# Designing a minibinder against an acyl carrier protein

This site on an acyl carrier protein from Streptomycetaceae mixes exposed hydrophobic side chains with small hydroxyl groups and charges of both signs. A binder must cover the greasy patches without stranding polar groups away from water.

Target sequence: MTEQQLTAYLVEFIADILDLPPGEVGTDVPLEYLGVDSATALVLVTCLSEYLRREVRPVEVFDHPSVQELAEHLAGPVSEGAGAA

Starting minibinder, 89 residues: HESLLELLEEAKRKLEEVLRSGEGKVPSIEARRRDGSGREFSYKIEIDKDGDRLTFRFEREPDGESYTVYMSPSEIESFIRLLEKVLSR

Backbone model:
């Protein structure tokens, strides 16, 4: 998936679950600022894993805590924490 | 479970039980998956009542990665509402 597709998914997901207009979901602000707490982040990871059909671990969200950073991370090749056992 | 969303749905039902009963052991919930190399792993959710506080534990096996969230009753209610919203999408 492209960074643009991932950004669109994250904005729509966050807007929907937090009852925000999509245009008010800033992509460059911390997810915590938008209202995404630790429990919400675990739900997001689970939904992302299902959407991407690959594992997304909670640490990936905690280490990349904005829509922009997370989308860049998920769109990139396996740069951190993914892959081999 | 074949879907991670089914895992979340079962977790929601168990959280609702804990709020209603106020006490009791909740069996763990497990979803088996395969990674990109074909190796099997599983996600496991454990919900335990610890006095007047609930512990929600999310684990990945066999690697042992885990995340624990402590929730008051009001936080449990908020989390259930979040899950309802996610599952209704």

Every structure and outcome here is a computational prediction, and none comes from an experiment. Each mutant carries a substitution in the current lead, the best binder design so far.

## 1. Ser78 to Arg

Is Ser78 to Arg neutral for binding? Yes, it is predicted to be, and the lead stays. Neither side chain makes a lasting target contact from this spot in the binder's second helix, so the added charge apparently finds no partner.

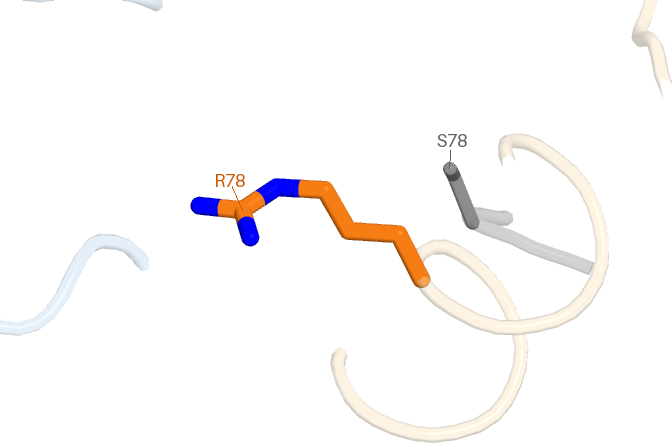
Ser78 to Arg, with the old side chain gray and the new one orange; target residues, blue in other close-ups, are too distant to appear. Each close-up shows one of several predicted models, with close polar atoms joined by dashes; a bond that most other predictions lack is treated as absent in the text.

## 2. Lys85 to Phe

Would Lys85 to Phe help or hurt the interaction? It is predicted to hurt. Lys85, in the second helix, lies against target Ile17 and forms a salt bridge with target Asp19. Phenylalanine cannot pair with that charge, but the mutant's placement is too uncertain to show what the ring does.

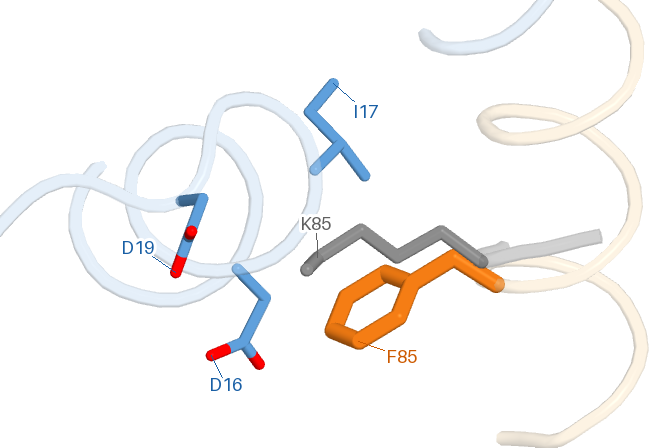
Lys85 to Phe beside target Asp16, Ile17 and Asp19.

## 3. Asp63 to Ser

Is the binder worse than the current lead after Asp63 to Ser? No, it is predicted to bind far better and becomes the lead. This loop residue gives up a salt bridge with target Arg57, which serine only grazes. Meanwhile, binder Phe41 reaches target Arg54, and binder Tyr43 meets target Thr46 and hydrogen-bonds to target Ser49. Releasing the bridge may let the binder's sheet settle more favorably.

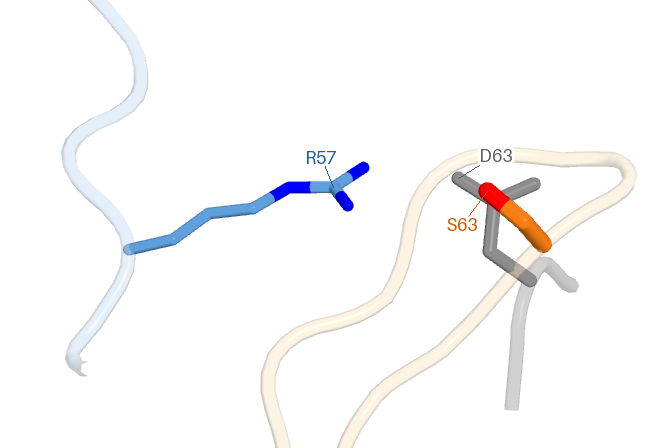
Asp63 to Ser beside target Arg57.

## 4. Phe79 to Tyr

Is it true that Phe79 to Tyr leaves binding unaffected? No, predicted binding drops sharply. Either ring, in the second helix, rests on target Ala39 and Val43, but the mutant loses packing at binder Tyr43 and Phe58. The added hydroxyl probably suits this nonpolar patch poorly.

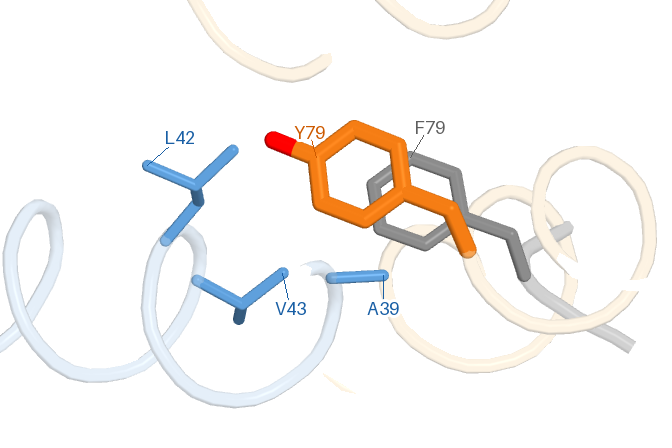
Phe79 to Tyr near target Ala39, Leu42 and Val43.

## 5. Leu5 to Lys

Which way does Leu5 to Lys shift affinity? Steeply downward, the prediction says. Leu5, in the first helix, only brushes target Cys47, and lysine holds no stable contact. Binder Leu4 and Leu8 also lose contacts, suggesting that Leu5 helps position its helix.

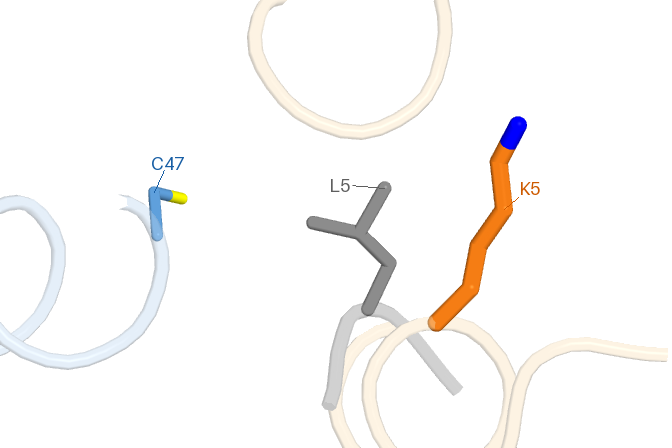
Lys replacing Leu5, near target Cys47.

## 6. Lys85 to Gln

Would you regret ordering Lys85 to Gln? Probably, since predicted binding gets worse. Glutamine still lies against target Ile17 but loses the salt bridge to target Asp19. With phenylalanine also faring worse, the positive charge seems to matter here.

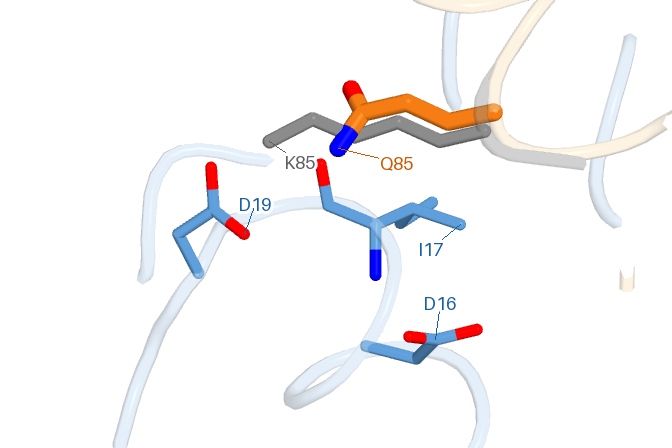
Lys85 to Gln with target Asp16, Ile17 and Asp19.

## 7. Tyr67 to Leu

Is Tyr67 to Leu a neutral change? No, it is predicted to be highly detrimental. From the fourth strand, tyrosine covers target Leu42, Pro58 and Phe62. Leucine keeps the others but misses the proline, so this hydrophobic patch may need the breadth of a ring.

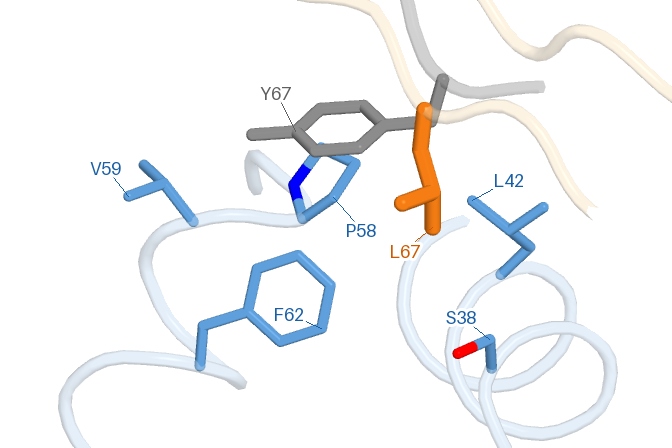
Tyr67 to Leu facing target Leu42, Pro58 and Phe62.

## 8. Glu59 to Ser

Would Glu59 to Ser help or hurt? Neither, really: computed binding is about the same, and the lead stays. This third-strand glutamate only skims target Glu55, and serine has no persistent contact. Any repulsion relieved is probably small.

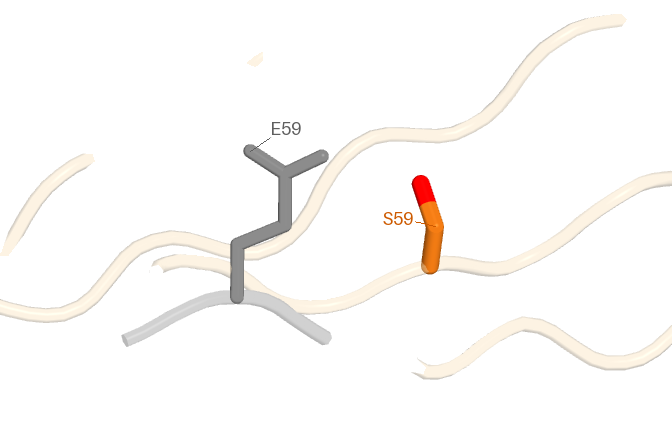
Glu59 to Ser, with the old binder overlaid on the new pose and no target residue near enough to draw.

## 9. Tyr43 to Gln

Does Tyr43 to Gln make a worse binder than the current lead? No, it is predicted to bind better and is carried forward. On the second strand, tyrosine touches target Thr46 and hydrogen-bonds to target Ser49 and the backbone of target Val56. Glutamine instead both touches and hydrogen-bonds to that threonine, while binder Leu5, Asp35 and Phe41 gain packing. The slimmer amide may suit this polar spot and let its neighbors approach.

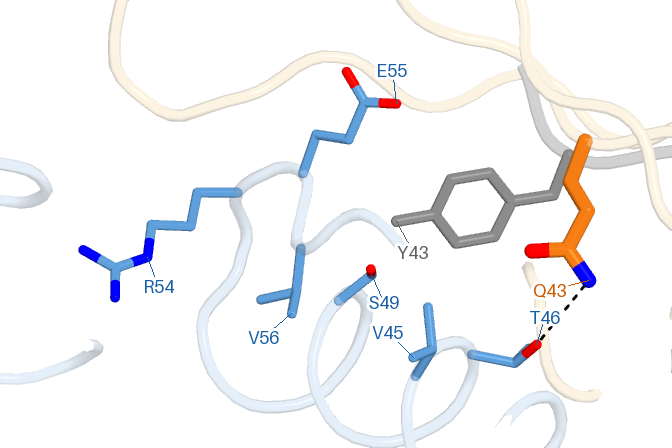
Tyr43 to Gln among target Thr46, Ser49 and Val56.

## 10. Glu65 to Asp

Is it true that Glu65 to Asp leaves binding unaffected? Yes, essentially, in the prediction, so the lead keeps glutamate. The shorter acid, on the fourth strand, retains the salt bridge to target Arg57 and packing against target Pro58, but loses target Val59 and sits near the like charge of target Glu55. New packing at binder Phe58 and Ser63 may compensate.

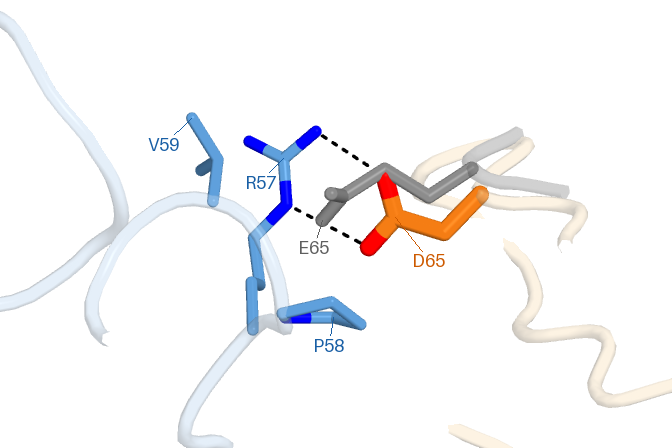
Glu65 to Asp beside target Arg57, Pro58 and Val59.

## 11. Leu8 to Tyr

In which direction does Leu8 to Tyr move affinity? Expected affinity falls a long way. Tyrosine keeps this first-helix contact with target Thr46, adds a hydrogen bond to it and reaches target Val43. However, binder Leu4 loses its contacts with target Ser49 and Glu50, so the bulky ring may displace the start of the helix.

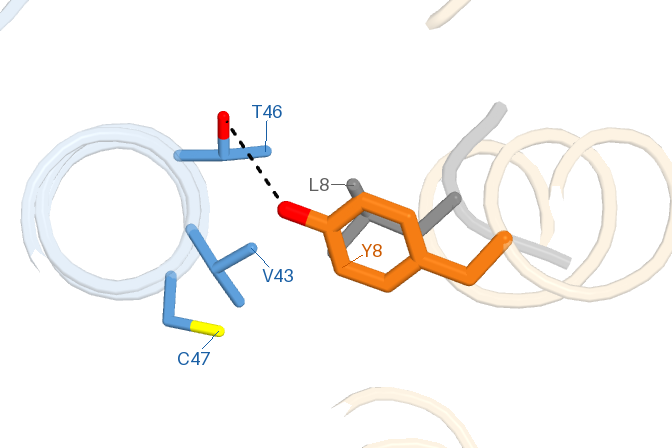
Leu8 to Tyr near target Val43, Thr46 and Cys47.

## 12. Leu5 to Asp

Is Leu5 to Asp an order you would regret? Probably, as modelled binding gets far worse. In the current lead, Leu5 rests against target Glu50. Aspartate loses that contact and may be repelled by the acid. Binder Leu4 and Leu8 lose contacts just as with lysine, pointing to the missing leucine as the shared cause.

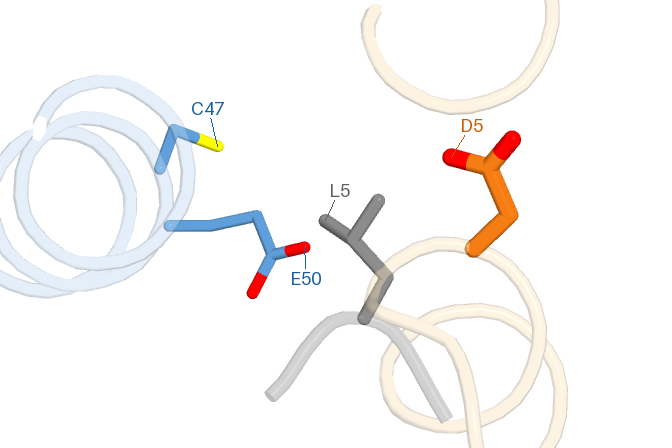
Leu5 to Asp with target Cys47 and Glu50.

## 13. Leu4 to Lys

Is Leu4 to Lys neutral as far as binding goes? No, the predicted loss is large. Leu4, in the first helix, lies over target Thr46 and Ser49, and its backbone hydrogen-bonds to target Glu50. Lysine merely leans on that glutamate, without a salt bridge. Its charged tip probably makes it a poor fit for leucine's seat.

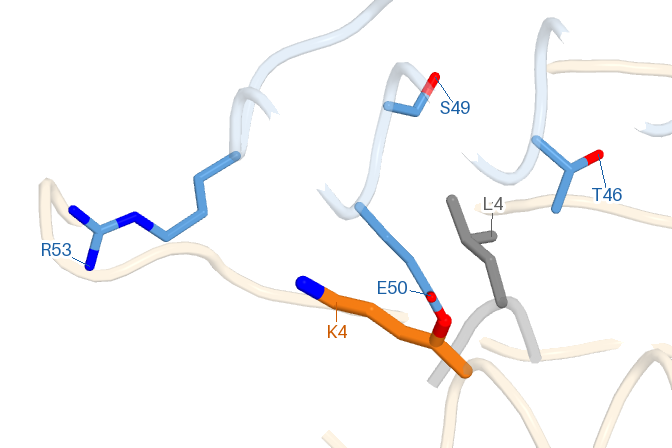
Leu4 to Lys beside target Thr46, Ser49, Glu50 and Arg53.

## 14. Phe41 to Leu

Would Phe41 to Leu help or hurt binding? It is expected to hurt badly. The second-strand ring spans target Ser49, Arg54 and Glu55, whereas leucine reaches only the glutamate. Long charged side chains have nonpolar stems, which a flat ring likely covers better.

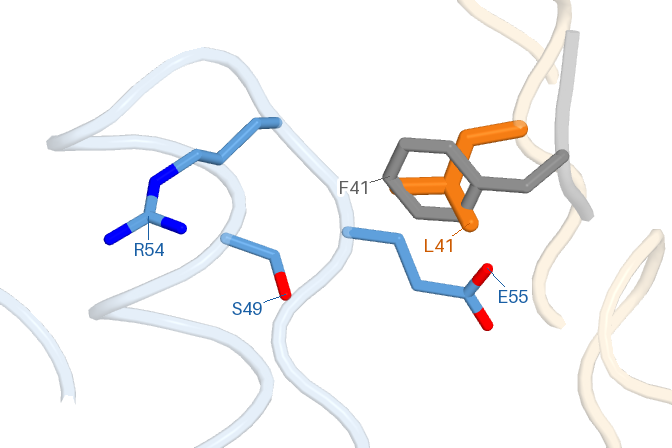
Phe41 to Leu facing target Ser49, Arg54 and Glu55.

## 15. Ser63 to Asp

Is the binder worse than the current lead after Ser63 to Asp? Yes, it is predicted to bind far worse. The loop's salt bridge to target Arg57 returns, but binder Asp35 and Phe41 lose packing, and binder Arg60 sits near the like charge of that arginine. Again, this bridge seems to cost a better fit elsewhere.

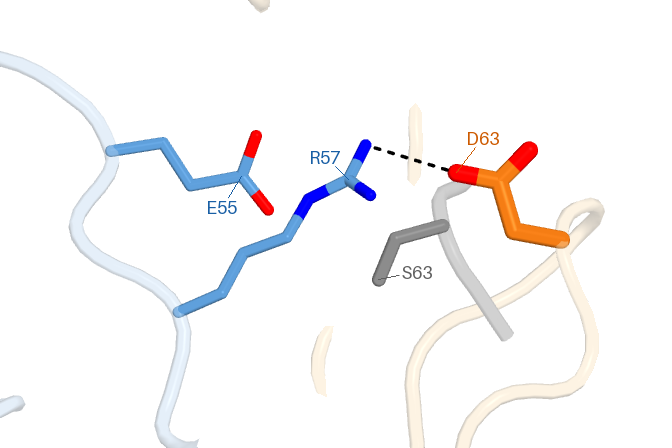
Ser63 to Asp near target Glu55 and Arg57.

## 16. Leu82 to Gln

Does Leu82 to Gln leave binding unaffected? No, computed binding drops steeply. From the second helix, both side chains touch target Ile17 and Thr40, and glutamine adds a hydrogen bond to the threonine. That may not repay the cost of placing an amide against isoleucine, and binder Leu4, Asp35 and Phe41 lose packing too.

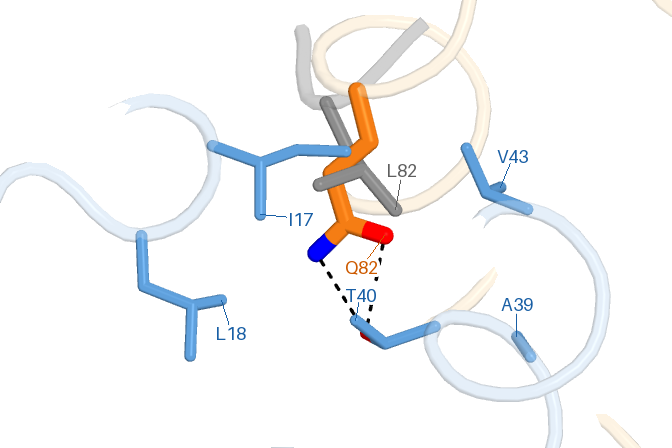
Leu82 to Gln among target Ile17, Thr40 and Val43.

## 17. Leu5 to Val

Which way does Leu5 to Val shift affinity? Predicted affinity falls greatly. Valine loses the contact with target Glu50, and packing is lost at binder Leu4, Asp35 and Phe41. Hydrophobicity alone seems insufficient: valine is shorter than leucine and less suited to a helix.

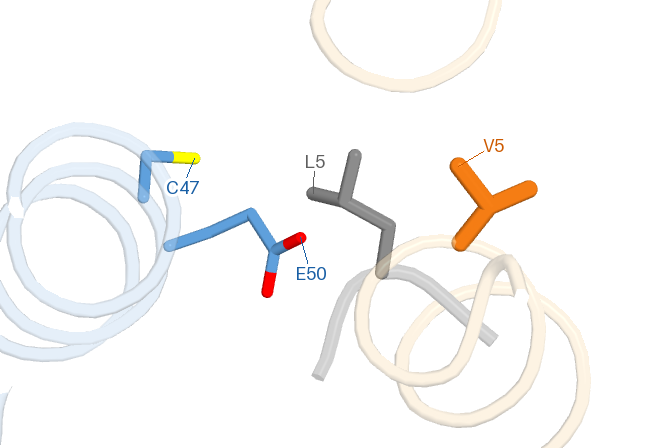
Leu5 to Val beside target Cys47 and Glu50.

## What this target wants from a binder

The best design combines Asp63 to Ser with Tyr43 to Gln. It is predicted to bind far better than the start, with a confidently modelled interface.

Final sequence: HESLLELLEEAKRKLEEVLRSGEGKVPSIEARRRDGSGREFSQKIEIDKDGDRLTFRFEREPSGESYTVYMSPSEIESFIRLLEKVLSR

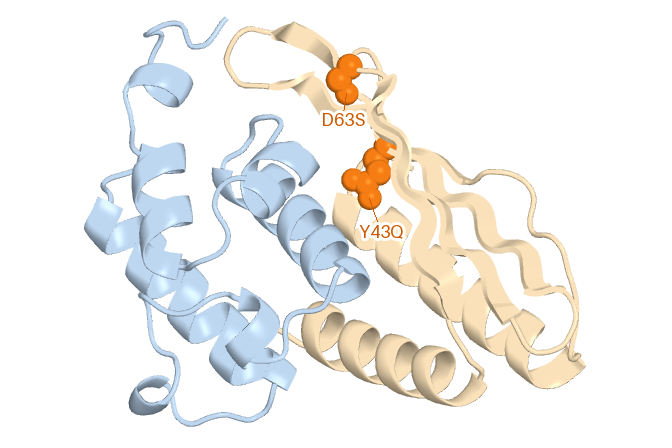
The final complex, with the target pale blue, the binder pale orange and the substituted Gln43 and Ser63 side chains as orange spheres.

The predictions favor leucine at binder positions 4, 5 and 8, along the target helix bearing Thr46 and Glu50. They favor nonpolar binder Phe79 and Leu82 over target Ala39, Val43 and Ile17, and broad rings at binder positions 41 and 67, against target Arg54 and Pro58 respectively.

Among the binder's polar positions, they favor glutamine at 43 to hydrogen-bond with target Thr46, a small neutral serine at 63, and a positive charge at 85 for target Asp19. Either acid at binder position 65 can pair with target Arg57.

They argue against aspartate at binder position 63, trading the rings at 41 or 67 for leucine, shortening Leu5, and adding polarity or bulk at the nonpolar positions tested. In these models, an extra hydrogen bond or salt bridge is a poor trade when the surrounding packing suffers.